# Mutating a minibinder against a universal stress protein

The starting design was a minibinder of 65 residues, modelled with its third strand paired against a strand of the target, a universal stress protein from Janibacter.

Target sequence: MVWPEQVVLGIIGRRPDEVSLVWATGLASRWGSQLHVVAGYHPPIGMFPHIVTEREKRAAHQRARRHVATRTQQAVGGLAAPIEVRQTVVTHNQLDHTIATQASRAGLLLFSIAPTGVLVRRHRARAQRIAAFVGCPASLGPGQAVELPAGYAAH

Starting binder: MRKIASIELNREDNVVAVGYISPDGDEYMYIIPIPNPNLTEEDKEKIKKFLRKRGFDADDIDFDF

This is the structural model for those sequences.
């Protein structure tokens, strides 16, 4: 049996959806795959007369990284086995390209999209556009079956 | 030999997070679920064994928890 070596989780929206994180970490744990979490953040914007310093930019990036790490650890706390996690946090403007690039290398793309809210259709459409560009198997969330390439096992 | 960048106990979510930098320079972590945040010496030894199996120098780890 062949399992994906790496699975990309693309986080669409301002924060990770907990149900999607539990789902993605659970899949990675069962397959023994590395989970690559890709998330976006909004860099700080200065308001006159304040100009954003490099220290403030670095701090905002580190807070965003910590937030993603914390939510991922929360999801793993319910699992029976360890997982290896790679995390990439980029500006919101870079997010779609980064997800697409990493998913093309991994060959399986999962999305974290909040299931409700006024932006859910926009977020699903965004995820569908990324998935169409990448051309690898993709799933929009735990309610959608994960289609693996031929030769991979599903459990 | 692989080097550990950080080891953190997350008492709220019952995990140990082991950060490291891969040969490609990226930052990674193992997230290890634990049954109880009050780890016994046996529990700590299991974590060290897990890390040794993955090529880390874990024999000299001094957990501060």
């Amino acid at each position: 049996m062949v399992w994906p070596e790496q699975v990309v989780l693309g986080i669409i929206g301002r924060r990770p959806d907990e149900v999607s994180l539990v789902w993605a970490t659970g899949l990675a744990s069962r397959w023994g795959s590395q989970l690559h979490v890709v998330a976006g953040y909004h860099p700080p914007i200065g308001m006159f007369p304040h100009i954003v310093t490099e220290r403030e930019k670095r701090a905002a990036h580190q807070r965003a990284r910590r937030h993603v790490a914390t939510r991922t650890q929360q999801a793993v706390g319910g699992l029976a086995a360890p997982i290896e996690v790679r995390q990439t946090v980029v500006t919101h403007n870079q997010l779609d390209h980064t997800i697409a690039t990493q998913a093309s290398r991994a060959g399986l793309l999962l999305f974290s999209i909040a299931p409700t809210g006024v932006l859910v259709r926009r977020h699903r459409a965004r995820a569908q556009r990324i998935a169409a560009f990448v051309g690898c198997p993709a799933s929009l969330g735990p309610g959608q079956a994960v289609e693996l390439p031929a030769g991979y096992a599903a459990h | 030999m692989r080097k550990i960048a950080s080891i953190e106990l997350n008492r709220e979510d019952n995990v140990v997070a082991v950060g490291y930098i891969s040969p490609d320079g990226d930052e990674y972590m193992y997230i290890i679920p634990i049954p109880n945040p009050n780890l016994t010496e046996e529990d700590k030894e299991k974590i060290k064994k897990f890390l040794r199996k993955r090529g880390f120098d874990a024999d000299d780890i001094d957990f501060d928890f």

Every structure and outcome here is a computer prediction, not a measurement.

Binder Met29 and Ile31 made backbone hydrogen bonds to target Val85 and Ile83. Binder Ile31 and Val15 also lay against the target helix carrying Gln73 and Val76, while binder Pro33, Ile32 and Phe50 gathered around target loop residue Pro82. Binder Glu8, Asp26 and Glu27 formed salt bridges with target Arg66, Arg86 and Arg65, respectively.

A script chose the mutations, all in the binder. Each variant was built on and compared with the incumbent, the best design up to that point.

## Glu8Pro, Asp13Glu and Phe50Tyr

Glu8, in the first strand, paired with target Arg66; Asp13, in a loop, touched target Gln74; and helical Phe50 rested on target Pro82. The predicted call was reduced binding.

Glu13 additionally reached target Gln73 and Tyr50 kept its contact, but Pro8 had no lasting partner. Proline lacks a backbone NH and may have disturbed the strand.

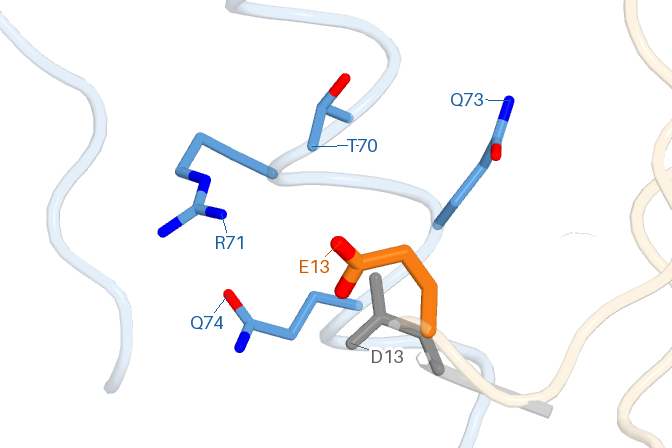
Asp13Glu near target Gln73 and Gln74, with the old side chain gray, the new one orange and target residues blue. Throughout, dashed lines are the polar contacts of just the one model drawn; the text goes by what most predictions agree on, which may be fewer bonds.

## Glu8Asp, Ala17Glu and Tyr28His

Glu8 bridged to target Arg66, second-strand Ala17 grazed target Gln73, and third-strand Tyr28 lay on target Gln34 and Arg86. This variant was predicted to engage the target far less tightly than the incumbent.

The model could not place it reliably. A charge at the edge of the interface or a smaller ring at position 28 might have been responsible.

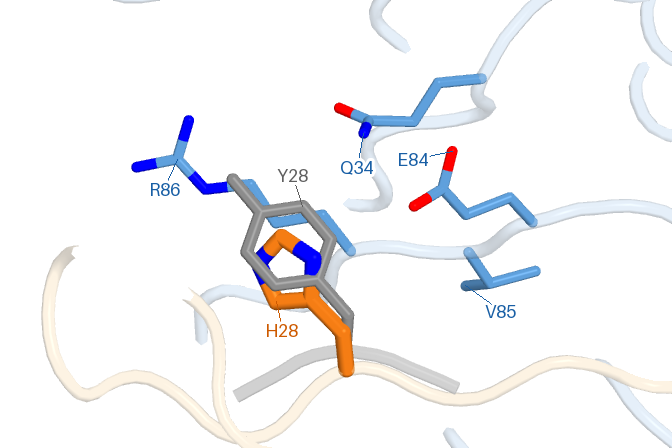
Tyr28His, overlaid on the earlier pose, with target Gln34 and Arg86.

## Tyr30Arg and Phe50Met

Tyr30, in the pairing strand, lay against target Glu84, and Phe50 against target Pro82. The model suggested lower affinity than before.

Both new side chains touched target Pro82, and Arg30 formed no salt bridge with target Glu84. Flexible chains may have packed less well than the two rings.

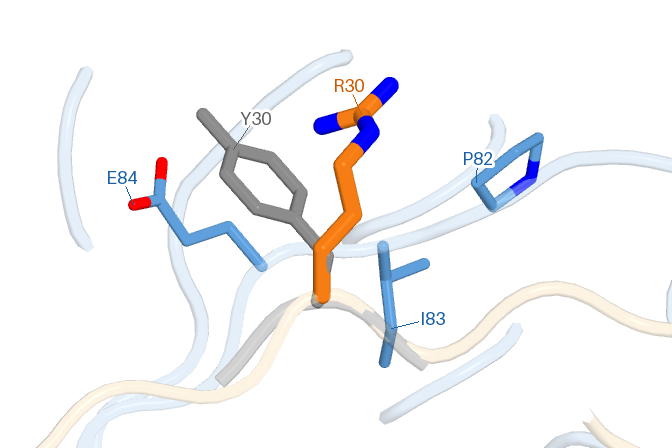
Tyr30Arg beside target Pro82, Ile83 and Glu84.

## Asp26Trp, Tyr28Ser and Met29Leu

Along the third strand, Asp26 paired with target Arg86, Tyr28 covered target Gln34 and Arg86, and Met29 touched target Ala69 and Val85. Predicted binding deteriorated sharply.

Trp26 met target His36 and Arg86, but Ser28 only brushed the target and Leu29 kept just the backbone bond. New polar links to target Arg86 from binder Ser22 and Asp24 apparently could not offset the lost packing.

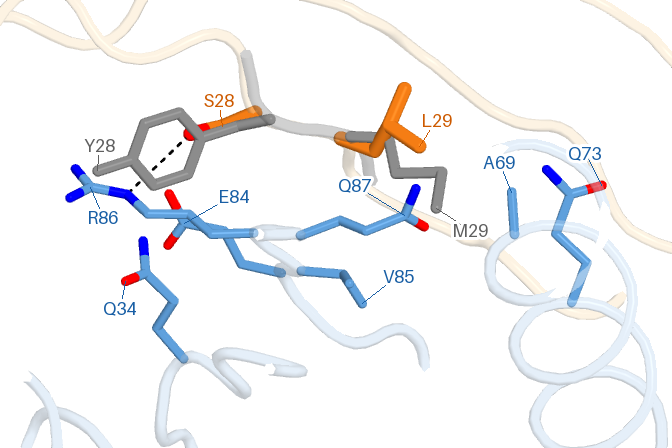
Met29Leu and Tyr28Ser with target Gln34, Ala69, Val85 and Arg86.

## Glu8Pro, Tyr30Gly and Phe50Asn

The original residues contacted target Arg66, Glu84 and Pro82, respectively. The computed verdict was strongly detrimental.

No dependable pose emerged. Proline and glycine both favor strands poorly, and asparagine replaced a hydrophobic ring, so the binder's own fold may have suffered.

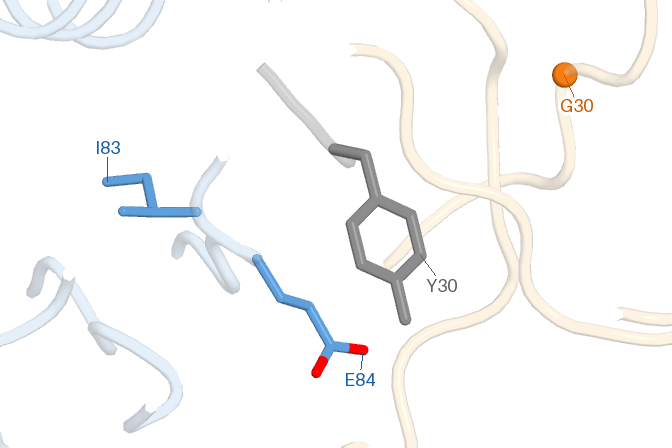
Tyr30Gly, superimposed on the earlier pose, beside target Ile83 and Glu84.

## Asp13Thr and Tyr30Arg

Asp13 touched target Gln74, and Tyr30 leaned on target Glu84. The variant was predicted to be much looser than the incumbent.

Thr13 hydrogen-bonded to the backbone of target Gln73, and this time Arg30 did form a salt bridge with target Glu84. However, binder Asn10 and Val15 lost target Gln73, and binder Tyr28 lost target Gln34. Attractive new bonds may have come at the expense of the surrounding fit.

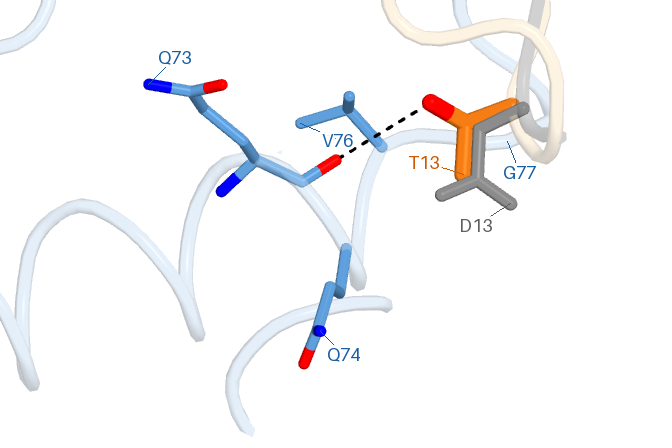
Asp13Thr near target Gln73, Gln74, Val76 and Gly77, with the old binder laid onto the new pose.

## Glu8Asp and Met29Val

Glu8 reached target Arg66, while Met29 packed against target Ala69 and Val85. The prediction was essentially unchanged binding, and the incumbent stayed.

Asp8 lost the salt bridge, and Val29 retained only the backbone bond to target Val85. This suggested that neither original side chain was essential.

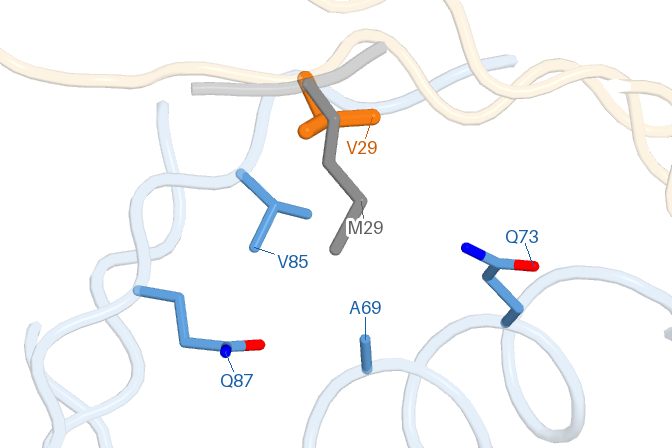
Met29Val near target Ala69 and Val85.

## Asn10Asp, Tyr28Lys and Tyr30His

First-strand Asn10 hydrogen-bonded to target Gln73, Tyr28 lay on target Gln34 and Arg86, and Tyr30 on target Glu84. In the model, this binder held the target far less tightly than the incumbent did.

Its placement was uncertain. Both tyrosines were gone, and Lys28 might have been repelled by target Arg86.

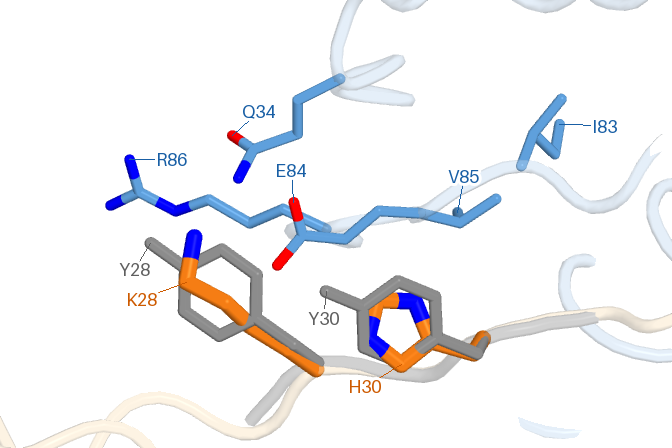
Tyr28Lys and Tyr30His, overlaid on the earlier pose, with target Gln34, Glu84 and Arg86.

## Asn10Lys, Met29Leu and Tyr30Gly

Asn10 bonded to target Gln73, Met29 contacted target Ala69 and Val85, and Tyr30 touched target Glu84. The model put affinity far lower than before.

It found no convincing arrangement. Glycine may again have loosened the pairing strand, although the other mutations could have contributed.

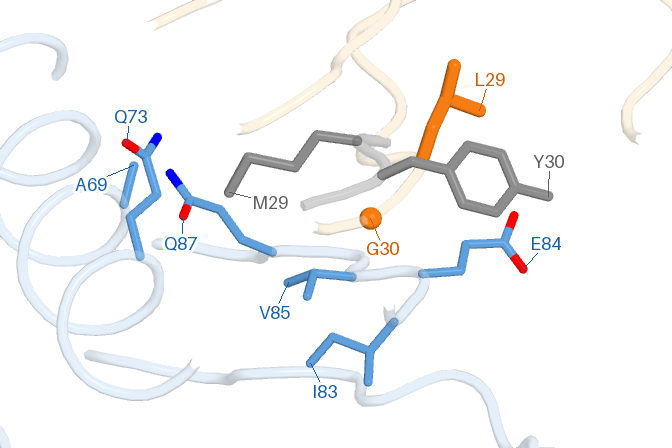
Met29Leu and Tyr30Gly, placed on the earlier pose, with target Ala69, Glu84 and Val85.

## Asp26Ile, Met29Tyr and Ile31Met

Asp26 paired with target Arg86, Met29 touched target Ala69 and Val85, and Ile31 nestled among target Thr72, Gln73, Val76 and Val85. Predicted binding improved, and this variant became the incumbent, carrying all three mutations forward.

Ile26 packed against target Arg86 in place of the salt bridge, Tyr29 kept only the backbone bond, and Met31 retained all of isoleucine's partners. Isoleucine may have suited the strand better than aspartate, or flexible methionine may have fitted its hydrophobic patch better; their contributions could not be separated.

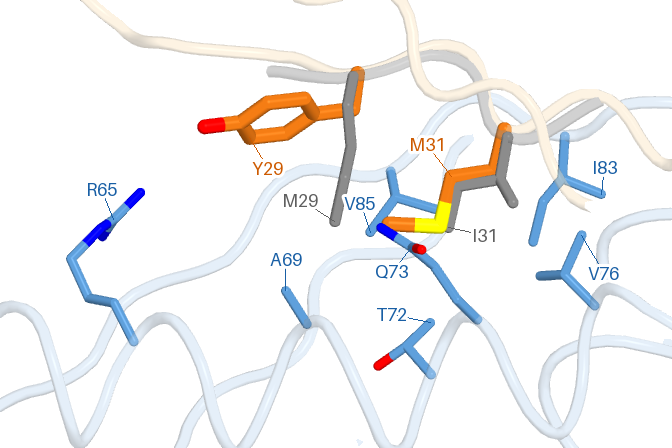
Ile31Met and Met29Tyr with target Ala69, Thr72, Gln73, Val76 and Val85.

## Glu27Arg and Met31Trp

In this incumbent, third-strand Glu27 only skimmed target Arg65 and Arg86, while Met31 sat between the target's helix and strand. The computed verdict was inconsequential, so neither mutation was kept.

Arg27 grazed target Arg86, and Trp31 added target Ala69 to methionine's partners. The site seemed to have room for a larger hydrophobic group.

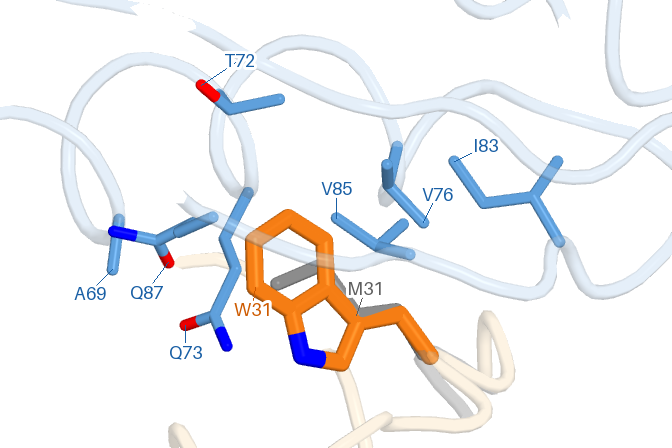
Met31Trp among target Ala69, Thr72, Gln73, Val76 and Val85.

## Asn10His and Met31Gln

Asn10 hydrogen-bonded to target Gln73, and Met31 packed against target Thr72, Gln73, Val76 and Val85. The prediction was a much looser binder than the incumbent.

No trustworthy complex resulted. Glutamine resembles methionine in length but is polar, probably a poor match for the two target valines; histidine may also have disrupted the hydrogen bond.

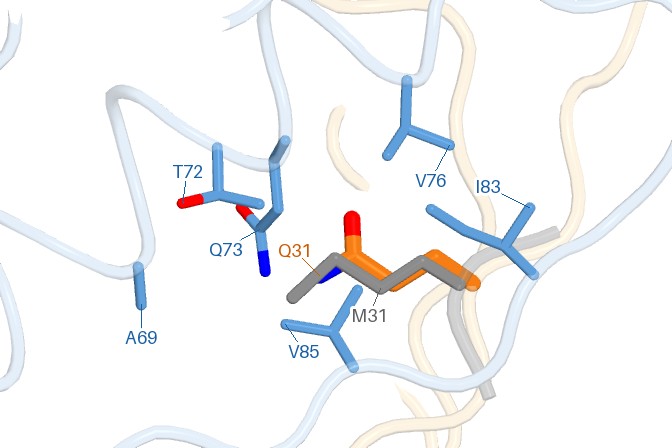
Met31Gln with target Thr72, Gln73, Val76 and Val85.

## Tyr20Asn and Tyr30His

Second-strand Tyr20 and third-strand Tyr30 both touched target Glu84, with Tyr20 also making a hydrogen bond. The predicted call was greatly reduced binding.

His30 stayed in contact, but Asn20 lost its hold on the target. Asparagine was probably too short to replace tyrosine's reach.

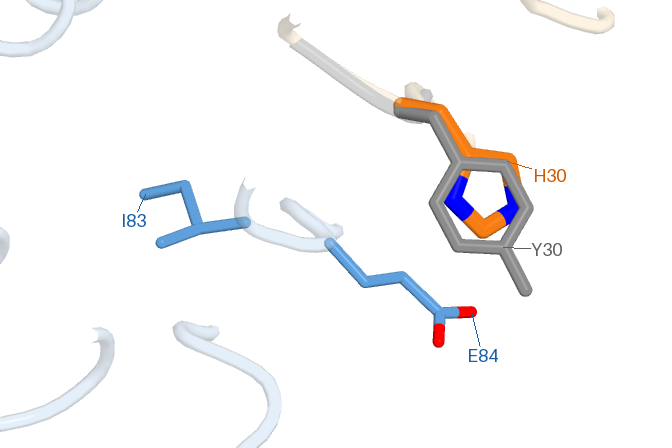
Tyr30His beside target Ile83 and Glu84.

## Val15Ile and Met31Leu

Second-strand Val15 and third-strand Met31 both touched target Gln73 and Val76, and Met31 also reached target Thr72 and Val85. This variant was predicted to engage the target less tightly than the incumbent.

Ile15 exchanged target Gln73 for Gly77, and Leu31 lost target Thr72. Both mutations were conservative, so shape seemed to matter here as well as hydrophobicity.

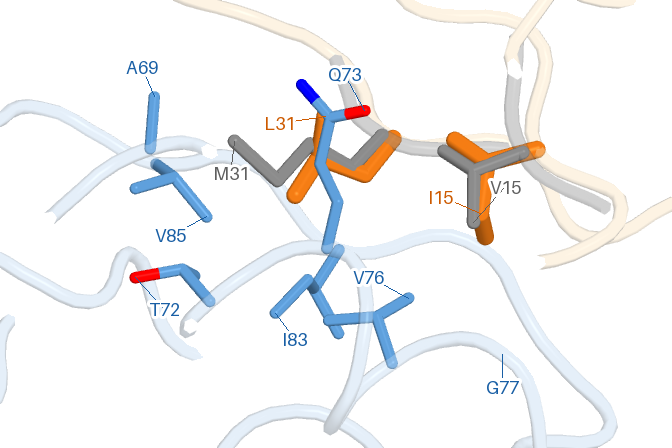
Met31Leu and Val15Ile with target Thr72, Gln73, Val76 and Gly77.

## Asp13Ala and Tyr29Ala

Asp13 now touched target Gln73 and Gln74, while Tyr29 contributed its backbone bond to target Val85. The model suggested higher affinity than before, and both alanines passed into the new incumbent.

Each preserved its predecessor's contacts, so the contacts did not explain the gain. Removing an unpaired charge or a ring with no steady target partner may have helped.

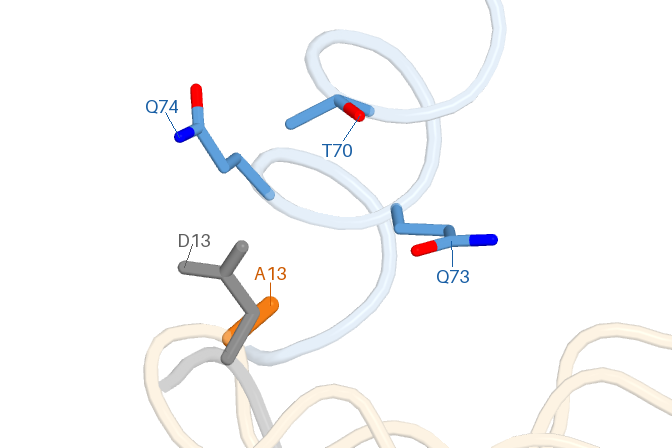
Asp13Ala near target Thr70, Gln73 and Gln74.

## Ile7Phe and Tyr28Leu

First-strand Ile7 had no persistent target contact, whereas Tyr28 spanned target Gln34, Glu84 and Arg86. Computed binding deteriorated.

The binder adopted a different pose, with Leu28 against target Trp3, Leu108 and Pro137, and Phe7 grazing target Tyr152. Leucine may have favored that greasy patch over the polar surface that tyrosine had covered.

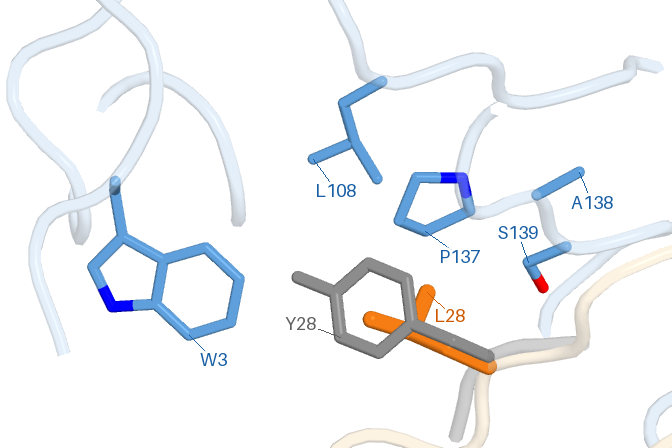
Tyr28Leu near target Trp3, Leu108 and Pro137, with the old binder laid onto the new pose.

## Glu27Tyr and Pro33Val

Glu27 formed a salt bridge with target Arg65 in this incumbent, and Pro33, at the end of the pairing strand, fitted against target Gly77, Leu79, Ala81 and Pro82. The predicted verdict was severely detrimental.

The model settled on no reliable pose. Since Glu27 had been replaced earlier without evident cost, losing proline's compact, rigid ring was the likelier cause, though this was not isolated.

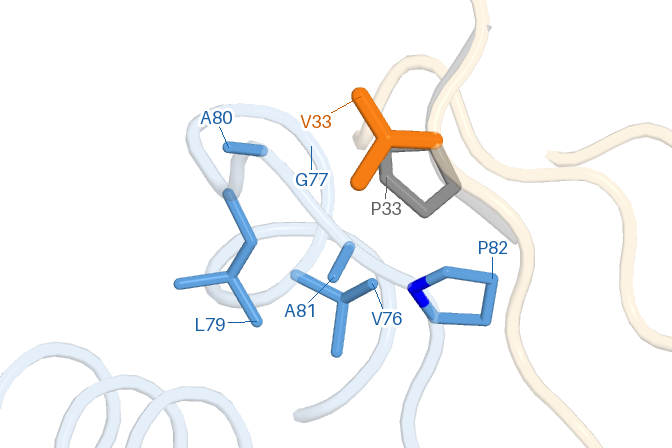
Pro33Val, overlaid on the earlier pose, with target Gly77, Leu79, Ala81 and Pro82.

## Glu8Arg and Tyr30Ala

Glu8 bonded to target Arg66 and Gln73, and Tyr30 lay against target Glu84. The variant was expected to bind far more loosely than the incumbent.

Arg8 found no stable partner, and Ala30 only brushed target Ile83 and Glu84. Repulsion from target Arg66 may have compounded the loss of the ring.

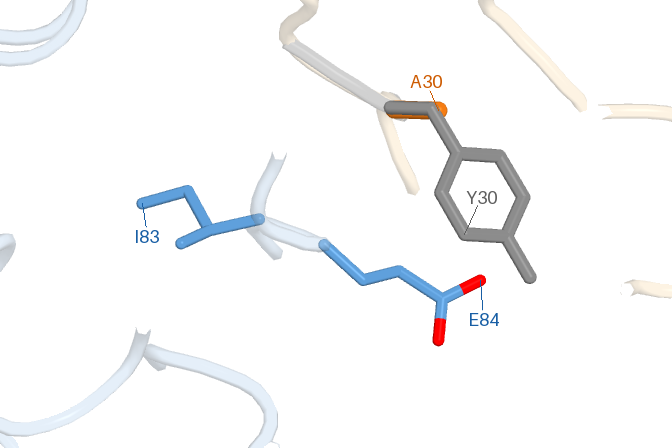
Tyr30Ala beside target Ile83 and Glu84.

## Tyr28Ile and Ala29Glu

Tyr28 covered target Gln34, Glu84 and Arg86, and Ala29 made the backbone bond to target Val85. The predicted call was a large loss of binding.

The complex could not be modelled with confidence. Isoleucine lacked tyrosine's flat face, and Glu29 may have brought a charge too close to hydrophobic target residues.

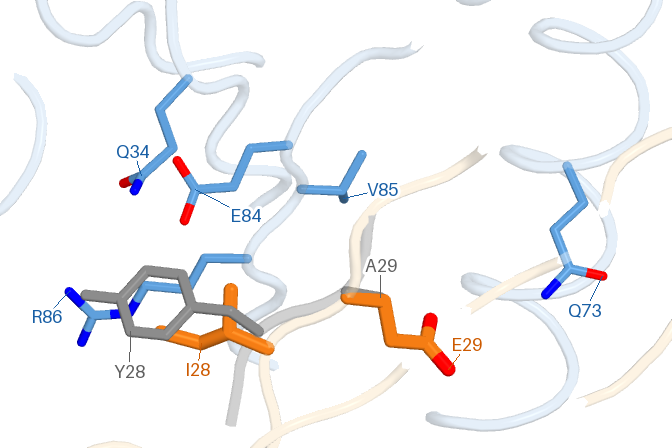
Tyr28Ile and Ala29Glu, placed on the earlier pose, with target Gln34, Glu84, Val85 and Arg86.

## The final design

The best design carried Asp13Ala, Asp26Ile, Met29Ala and Ile31Met. It was predicted to bind far better than the start, with a confidently modelled interface.

Final binder: MRKIASIELNREANVVAVGYISPDGIEYAYMIPIPNPNLTEEDKEKIKKFLRKRGFDADDIDFDF

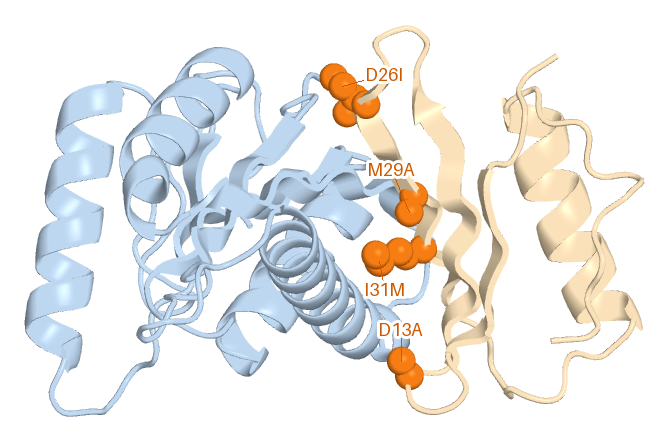
The final complex, with the target pale blue, the binder pale orange and the mutated side chains as orange spheres.

## What this target wants

The predictions favored a binder strand paired through positions 29 and 31 with the backbone of target Val85 and Ile83. Position 31 suited a hydrophobic side chain reaching target Thr72, Gln73, Val76 and Val85: methionine served, and tryptophan appeared tolerated. Position 29 needed no more than alanine. Alanine at 13 and isoleucine at 26 accompanied gains, although no mutation was tested alone.

The model also favored keeping binder Tyr28 over target Gln34 and Arg86, binder Tyr20 and Tyr30 at target Glu84, binder Asn10 and Val15 at target Gln73, and binder Pro33 and Phe50 around target Pro82. Every variant that replaced one of these fared worse. The salt bridges appeared more negotiable. The predictions argued against trading the tyrosines for small or charged residues, putting a polar group at 31 or a charge at 29, and introducing glycine or proline into the strands.